# Reshaping an antibody against a bacterial thioesterase domain-containing protein

Our target was a bacterial thioesterase domain-containing protein: MMSLEDIIAEYLKHPMHHNLNMNVELGKNSATITMTIHDSVINLVGILHGAIYFKLIDDACFFAALSARESSFVATSNMTIHYLKPASKGVLIAHAKMITKQGRKYLCECEIKDEEGTIYTYGSGSFIEPKKSYDYQARFKQEPI

The starting antibody Fv, numbered sequentially along each chain, was: VH: QVQLQQSGAELVRPGTSVKISCKASGYNITYHFMGWVKQRPGHGLEWIGDIFPGSGKTNYNEKFKGKATLTADTSSSTAYMQLSSLTSEDSAVYFCATFNFGDNYWGQGTTLTVSS VL: DIQMTQSSSSFSVSLGDRTTITCKASEDVLRFLAWFQQKPGNAPRLLISGTSTLQTGVPSRFSGSGSGKDYTLSITSLQTEDVATYYCQQTLSKIPTFGGGTKLEIK

Structure prediction before any mutation:
């Protein structure tokens, strides 16, 4: 089973994440992801694509849930996102907190700010830990080593 | 375990400056805003400003521009607030705190007394 | 700056009663609203974030609600340890501002 440090290392090696100068830090029941807005994630009108906000919130909440888990994997069950402001440049900071765990379910919240404290997006959602009697590698592929 | 440890109480003369430190442990300060709050006796909580240590970028409440200067040293995991041109109005307890979405840790407070 | 107003500076309430503390923002804060408890000699303690999200270790007799400009903190079945000053804070803007505080007293 990969350590949390190993999972982060594989995440950051992915070309999509590496090319965005991303960083991931875990806290107690929390995670912070930073990403530099690059032209590759800008839509044709010069603002960040909405799907990238979702990715940041989903990934940050995923890591927040992992920081609280005793198993090897969790999967996104649902996510609700509120887009407040468009972004076009600079560094985005996604900070997520795991709010509570109820059995196999992890409830998380996240916000995205820039380095000046402007809030761009807020989201919440839940993540499901696979049942221990079944290895979820057939269902939820882990990052290869 | 996240902890914010502030420097000790200060007794200073009017017209001088003081620098209050806030040493963080249990997390990496580079990626988290650090805020500063003033509380005078009989008064409420007053936001002074914040810093994002990874970039050094700051936000100041207009009331404290020119009074407070916020800095951070990521290598020592310490944030600082310098207060200048001290008057009796600056006598207060000062707190540092992490002000992330839904996550919040406070220092123990630093009492500043500007001599009467 | 967004101004936060707590209309009552103090309440006297009997043990076991329900208490509501109100907070009004000068503009819509989009539910970016936190509640803090502070006892003398201590740093403030975060009770509720995001209008209604109860923090770990905070008793369930505390709850928050509201939207737009108007927010409330409710304490059911008031206990002696709930005697404190309560502050709201908007966390939407770059300069997150506090309300003036509401001191809760017994009787």
């Amino acid at each position: 089973m990969m350590s949390l440090e190993d999972i982060i290392a594989e995440y950051l090696k992915h070309p999509m994440h590496h090319n965005l100068n991303m960083n991931v830090e875990l806290g107690k029941n929390s995670a912070t992801i930073t990403m530099t807005i690059h032209d590759s994630v800008i839509n044709l009108v010069g603002i960040l694509h909405g799907a990238i906000y979702f990715k940041l919130i989903d990934d940050a909440c995923f890591f927040a849930a992992l920081s609280a888990r005793e198993s090897s994997f969790v999967a996104t069950s649902n996510m609700t996102i509120h887009y407040l402001k468009p972004a076009s440049k600079g560094v985005l900071i996604a900070h997520a907190k795991m709010i509570t765990k109820q059995g196999r379910k992890y409830l998380c919240e996240c916000e995205i700010k820039d380095e000046e404290g402007t809030i761009y997006t807020y989201g919440s959602g839940s993540f499901i830990e696979p049942k221990k009697s079944y290895d979820y590698q057939a269902r939820f592929k882990q990052e290869p080593i | 375990q996240v902890q914010l440890q502030q420097s000790g109480a200060e007794l200073v003369r009017p017209g001088t400056s003081v620098k209050i430190s806030c040493k963080a442990s249990g997390y990496n300060i580079t990626y988290h805003f650090m805020g500063w709050v003033k509380q005078r006796p009989g008064h409420g909580l007053e936001w002074i400003g914040d810093i994002f240590p990874g970039s050094g970028k700051t936000n100041y409440n207009e009331k404290f521009k020119g009074k407070a200067t916020l800095t951070a040293d990521t290598s020592s995991s310490t944030a600082y607030m310098q207060l200048s041109s001290l008057t009796s109005e600056d006598s207060a307890v000062y707190f540092c705190a992490t002000f992330n979405f839904g996550d919040n840790y406070w220092g123990q407070g630093t009492t500043l007394t500007v001599s009467s | 700056d967004i101004q936060m107003t707590q209309s009552s500076s103090s309440f006297s309430v009997s043990l076991g009663d329900r208490t509501t503390i109100t907070c009004k923002a000068s503009e819509d804060v989009l539910r970016f609203l936190a509640w803090f408890q502070q006892k003398p000699g201590n740093a403030p303690r975060l009770l509720i974030s995001g209008t209604s999200t109860l923090q770990t270790g905070v008793p369930s007799r505390f709850s928050g609600s509201g939207s737009g400009k108007d927010y409330t903190l409710s304490i059911t079945s008031l206990q002696t340890e709930d005697v404190a000053t309560y502050y709201c804070q908007q966390t939407l803007s770059k300069i997150p501002t506090f309300g003036g505080g509401t001191k809760l007293e017994i009787k």

Every complex you will meet was modelled, and every binding outcome was predicted from those models, not measured.

## Step 1

The first substitutions, heavy Tyr31Pro/light Phe32Tyr, scored far below the starting design, our initial baseline. Heavy Tyr31 had hydrogen-bonded to target Asn23, while light Phe32 had rested against target Leu84, Ile119 and Tyr122. The variant could not be placed reliably, so neither substitution could be singled out.

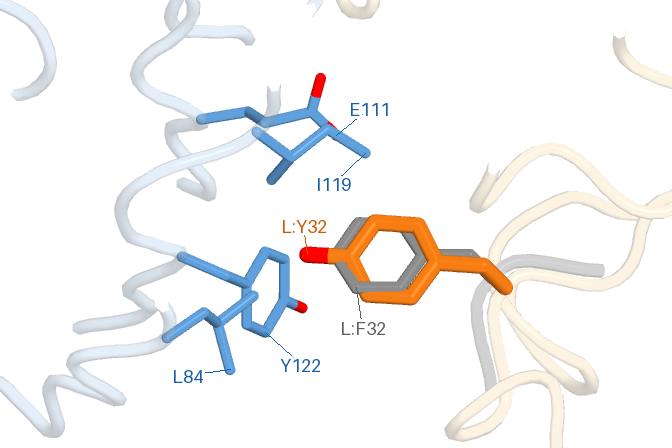
Light Phe32Tyr is shown with the old side chain gray, the new one orange, and target Leu84, Ile119 and Tyr122 blue. Only one of the repeated predictions is pictured each time, with dashes for its possible hydrogen bonds; the description keeps to bonds found in a majority of the models.

## Step 2

Heavy Asn100Ser/light Ser49Phe was predicted to improve binding and became the baseline. The smaller heavy Ser100 only grazed target His95, which now met heavy His32. Light 49, a framework position previously without steady contact, reached target Ile99. That hydrophobic pairing plausibly helped, though the substitutions came together.

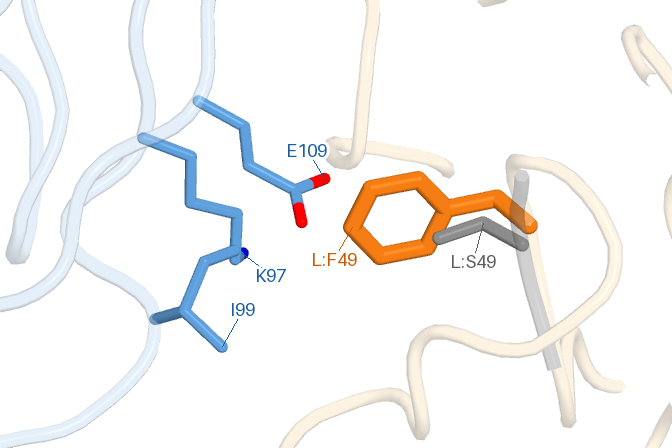
Light Ser49Phe appears with target Lys97, Ile99 and Glu109.

## Step 3

With heavy Phe52Tyr/light Leu92Tyr, the modelled interface deteriorated sharply. Heavy Phe52 had lain against target Ile93 and Glu115, and light Leu92 had brushed target Ile119. No dependable binding mode emerged, and those contacts did not explain so large a drop.

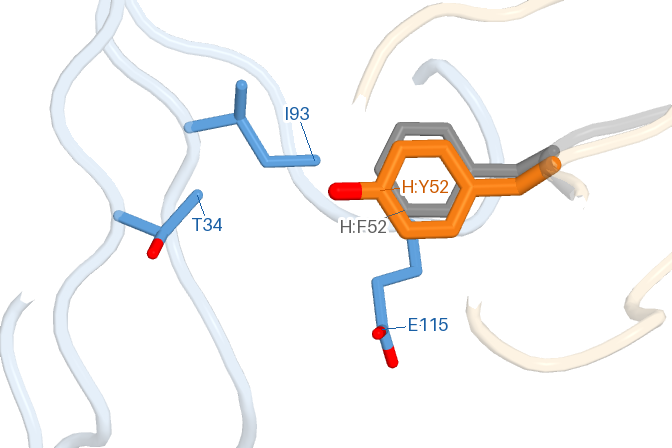
Heavy Phe52Tyr is overlaid on the earlier pose beside target Thr34, Ile93 and Glu115.

## Step 4

Heavy Tyr31Thr/Ser100Arg was predicted to impair binding severely. The complex was too uncertain to read. Threonine may have been too short to cover target Asn23, Glu25 and Thr34 as tyrosine had, or arginine too bulky beside target His95.

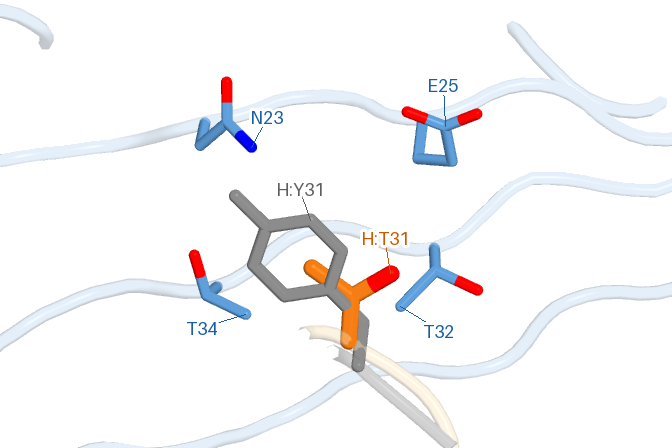
Heavy Tyr31Thr appears with target Asn23, Glu25, Thr32 and Thr34.

## Step 5

Next came heavy Tyr27His/Tyr31His/Phe99Gln with light Lys94Asn, which scored far below the baseline. Heavy Tyr27 and Phe99 had hardly engaged the target. Losing heavy Tyr31's packing, or light Lys94's salt bridge to target Glu116, seemed likelier causes, although no trustworthy pose supported either.

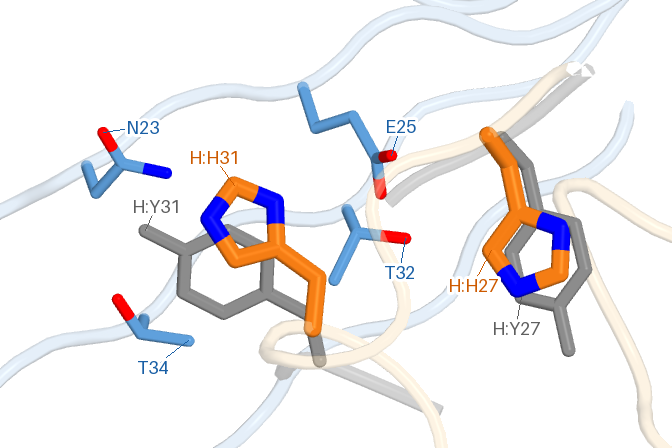
Heavy Tyr27His/Tyr31His is overlaid on the earlier pose near target Asn23, Glu25 and Thr34.

## Step 6

The modelled interface improved with heavy Phe101Ile/light Pro96Lys, and both were kept. In CDR-H3, isoleucine retained the ring's contacts with target Glu109, Cys110 and Glu111 and added His95, although heavy Asn28 and His32 lost their hydrogen bonds to target Glu25. Perhaps a branched side chain fitted these strands better. Light 96 made no steady contact before or after, but could have acted indirectly.

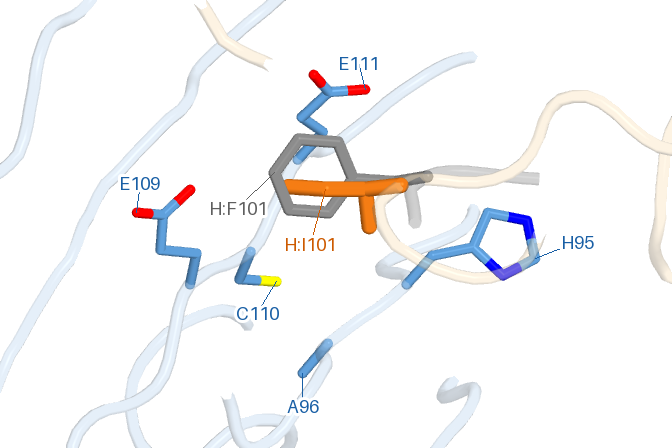
Heavy Phe101Ile appears with target His95, Glu109, Cys110 and Glu111.

## Step 7

Heavy Tyr31Met/Phe52Tyr/Phe99Gln with light Leu92Tyr scored above the baseline and replaced it. In CDR-H1, methionine gave up tyrosine's hydrogen bonds but spread across target Asn23, Val24, Glu25, Thr32 and Thr34, possibly helped by its flexibility. Heavy Asn28 and His32 regained their bonds to target Glu25. Heavy Tyr52 kept phenylalanine's partners, while heavy Gln99 and light Tyr92 remained peripheral.

Notice that both new tyrosines had fared badly together in step 3. Their effect apparently depended on the surrounding sequence.

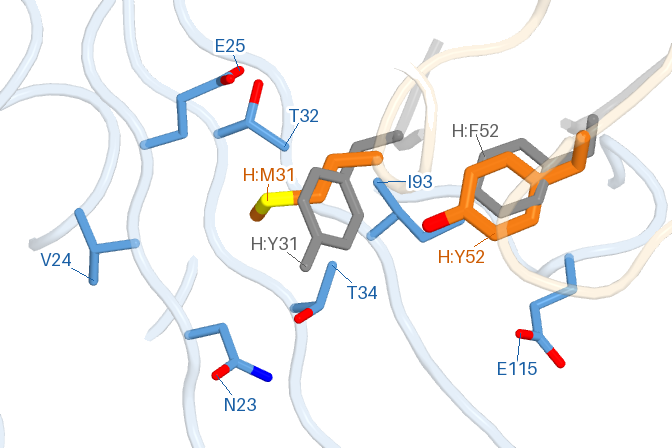
Heavy Tyr31Met/Phe52Tyr appears with target Asn23, Val24, Glu25, Ile93 and Glu115.

## Step 8

Heavy Asp103Arg/Tyr105Arg left predicted binding about level, so the baseline stood. Heavy Asp103 had hydrogen-bonded to target Ser30 and paired with target Lys97; arginine formed a salt bridge with target Glu25 instead, while light Phe49 and Thr56 picked up the lysine. Heavy 105 lost its faint contact with target Lys28. The gains and losses may simply have cancelled.

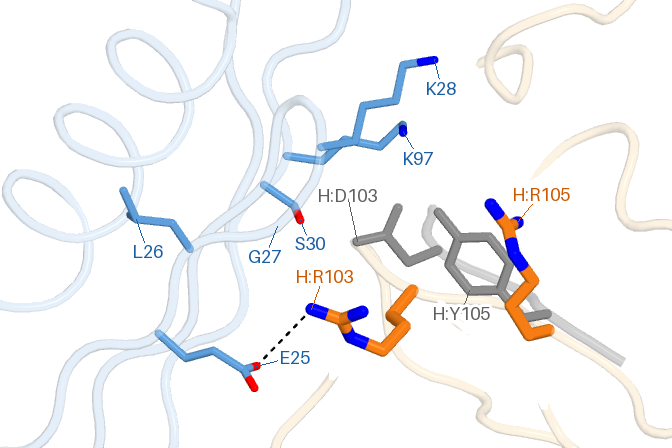
Heavy Asp103Arg/Tyr105Arg appears with target Glu25, Lys28, Ser30 and Lys97.

## Step 9

Heavy Ser55Lys/Asp103Trp was predicted to impair binding. Heavy 55 still lay against target Glu115, and tryptophan still hydrogen-bonded to target Ser30. But the salt bridge to target Lys97 was gone, this time with no replacement, which may explain the decline.

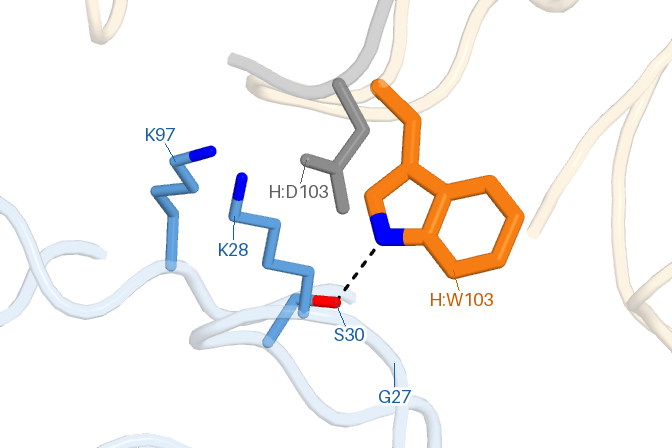
Heavy Asp103Trp appears with target Lys28, Ser30 and Lys97.

## Step 10

Heavy Phe33Ser/Ile101Lys scored far below the baseline, with no convincing pose. Serine removed a ring that had covered the target's Glu115–Gly117 loop. Lysine put a charge where isoleucine had packed against target His95 and Glu111, and that nearby glutamate was evidently not enough to rescue the pair.

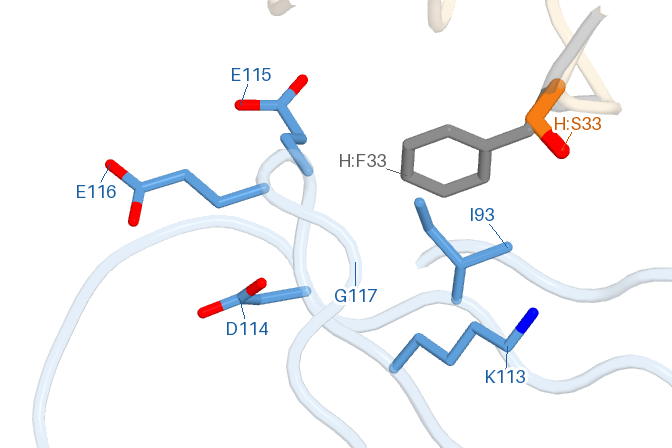
Heavy Phe33Ser is overlaid on the earlier pose beside target Glu115, Glu116 and Gly117.

## Step 11

Under heavy Phe33Trp with light Phe32Tyr/Phe49Met/Tyr92Ala, the modelled interface deteriorated greatly. Three packing phenylalanines changed at once, facing the target's Glu115 loop, its Leu84 patch and its Ile99. Even conservative replacements may have disturbed their fit, but the new contacts could not be established.

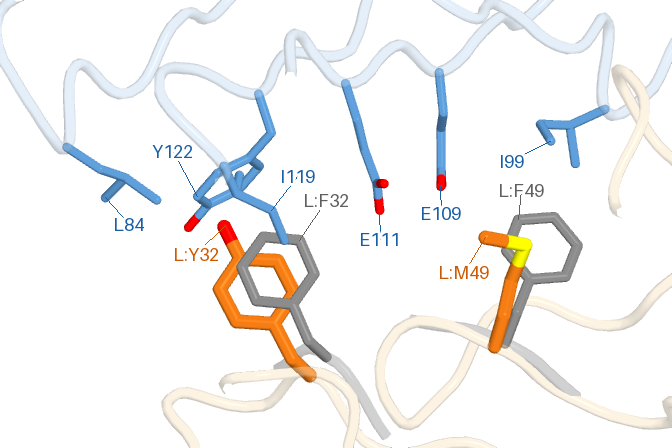
Light Phe32Tyr/Phe49Met is overlaid on the earlier pose near target Leu84, Ile99, Ile119 and Tyr122.

## Step 12

Light Phe32Gln/Tyr92Asp was predicted to impair binding greatly. Here we could follow the contacts: glutamine lost target Leu84 and Ile119 and only skimmed Tyr122, while aspartate stayed marginal beside target Ile119. Polar side chains probably suited this hydrophobic patch poorly. A new salt bridge from heavy Lys57 to target Glu116 did not compensate.

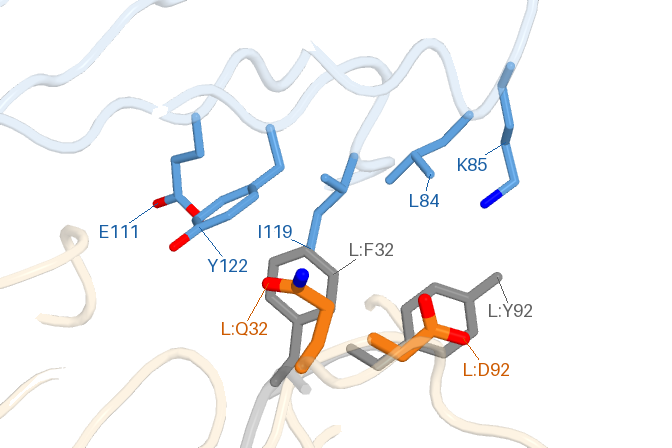
Light Phe32Gln/Tyr92Asp appears with target Leu84, Lys85, Ile119 and Tyr122.

## Step 13

Heavy Tyr27Arg/Ser100Leu/Ile101Gln/Asp103Gln scored far below the baseline. Heavy Ser100 and Ile101 had both pressed against target His95, and heavy Asp103 had paired with target Lys97. Changing size, polarity and charge together may have disrupted CDR-H3, though the variant's placement remained unresolved.

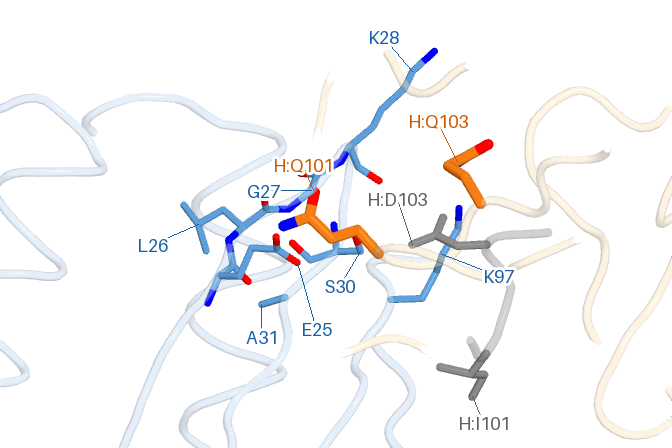
Heavy Ile101Gln/Asp103Gln is overlaid on the earlier pose near target Glu25, Ser30 and Lys97.

## Step 14

With heavy Ile101Asn/Tyr105Trp and light Phe32Met/Phe49Gln, the modelled interface deteriorated severely. Heavy 101 left target His95 and Glu111 for Gly27, and heavy Asp103 lost both its partners. Light Met32 missed target Leu84, light Gln49 released target Ile99, and heavy Trp105 found no lasting contact. Weaker hydrophobic anchoring may have let the antibody shift.

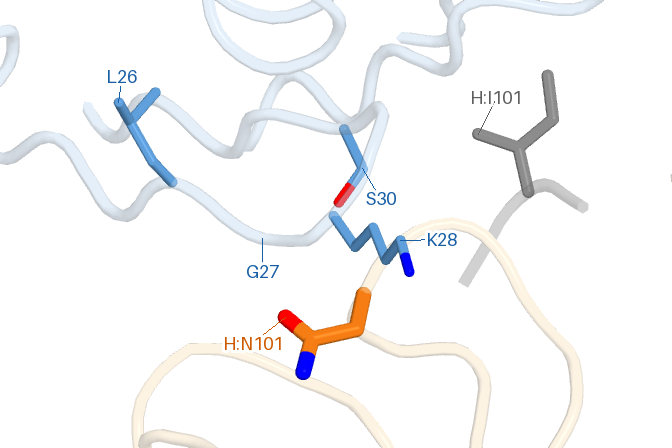
Heavy Ile101Asn appears near target Gly27, Lys28 and Ser30, with the old binder overlaid on the new pose.

## Step 15

Heavy Phe33Arg/Tyr52Leu/Tyr105Met with light Phe32Glu scored far below the baseline and gave no reliable complex. Four aromatic rings disappeared, including the one against target Ile93. Charges replaced those covering the target's Glu115 loop and Leu84 patch, presumably at a cost in packing.

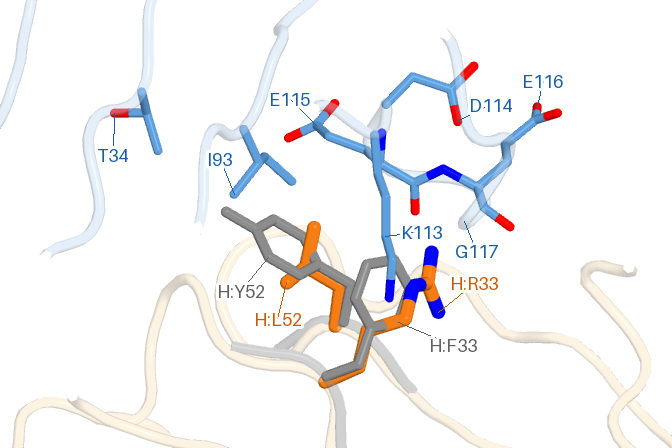
Heavy Phe33Arg/Tyr52Leu is overlaid on the earlier pose beside target Ile93, Glu115 and Glu116.

## What this target wanted

The best design came from step 7 and scored far above the start in predicted binding. It carried heavy Tyr31Met/Phe52Tyr/Phe99Gln/Asn100Ser/Phe101Ile and light Ser49Phe/Leu92Tyr/Pro96Lys.

Its sequence was: VH: QVQLQQSGAELVRPGTSVKISCKASGYNITMHFMGWVKQRPGHGLEWIGDIYPGSGKTNYNEKFKGKATLTADTSSSTAYMQLSSLTSEDSAVYFCATQSIGDNYWGQGTTLTVSS VL: DIQMTQSSSSFSVSLGDRTTITCKASEDVLRFLAWFQQKPGNAPRLLIFGTSTLQTGVPSRFSGSGSGKDYTLSITSLQTEDVATYYCQQTYSKIKTFGGGTKLEIK

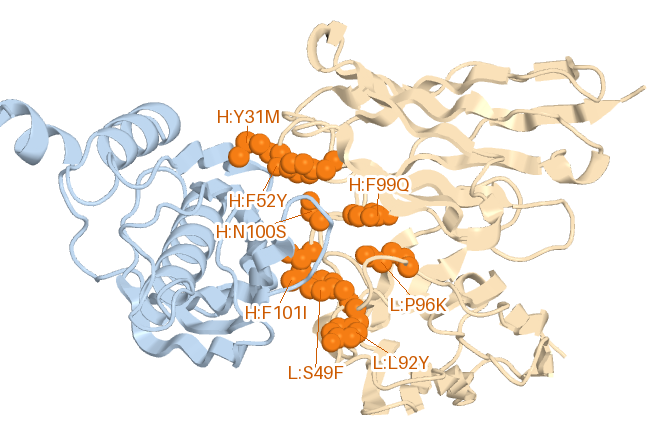
The final complex shows the target in pale blue, the binder in pale orange, and side chains changed from the start as orange spheres.

So what should you take away? No substitution was tried alone, so each lesson is an inference. The predictions favored hydrophobic coverage of the target's strands: methionine at heavy 31, isoleucine at heavy 101 beside a small heavy 100, an aromatic ring at heavy 52, and phenylalanine at light 49. They also favored keeping heavy Phe33 over the target's Glu115 loop and light Phe32 against target Leu84, Ile119 and Tyr122.

Around that packing, they favored hydrogen bonds from heavy Asn28 and His32 to target Glu25, light Lys94 beside target Glu116, and a side chain able to form a salt bridge at heavy 103. Above all, they argued against combinations that put polar or charged residues at heavy 33, heavy 101 or light 32, even where the target offered an opposite charge nearby.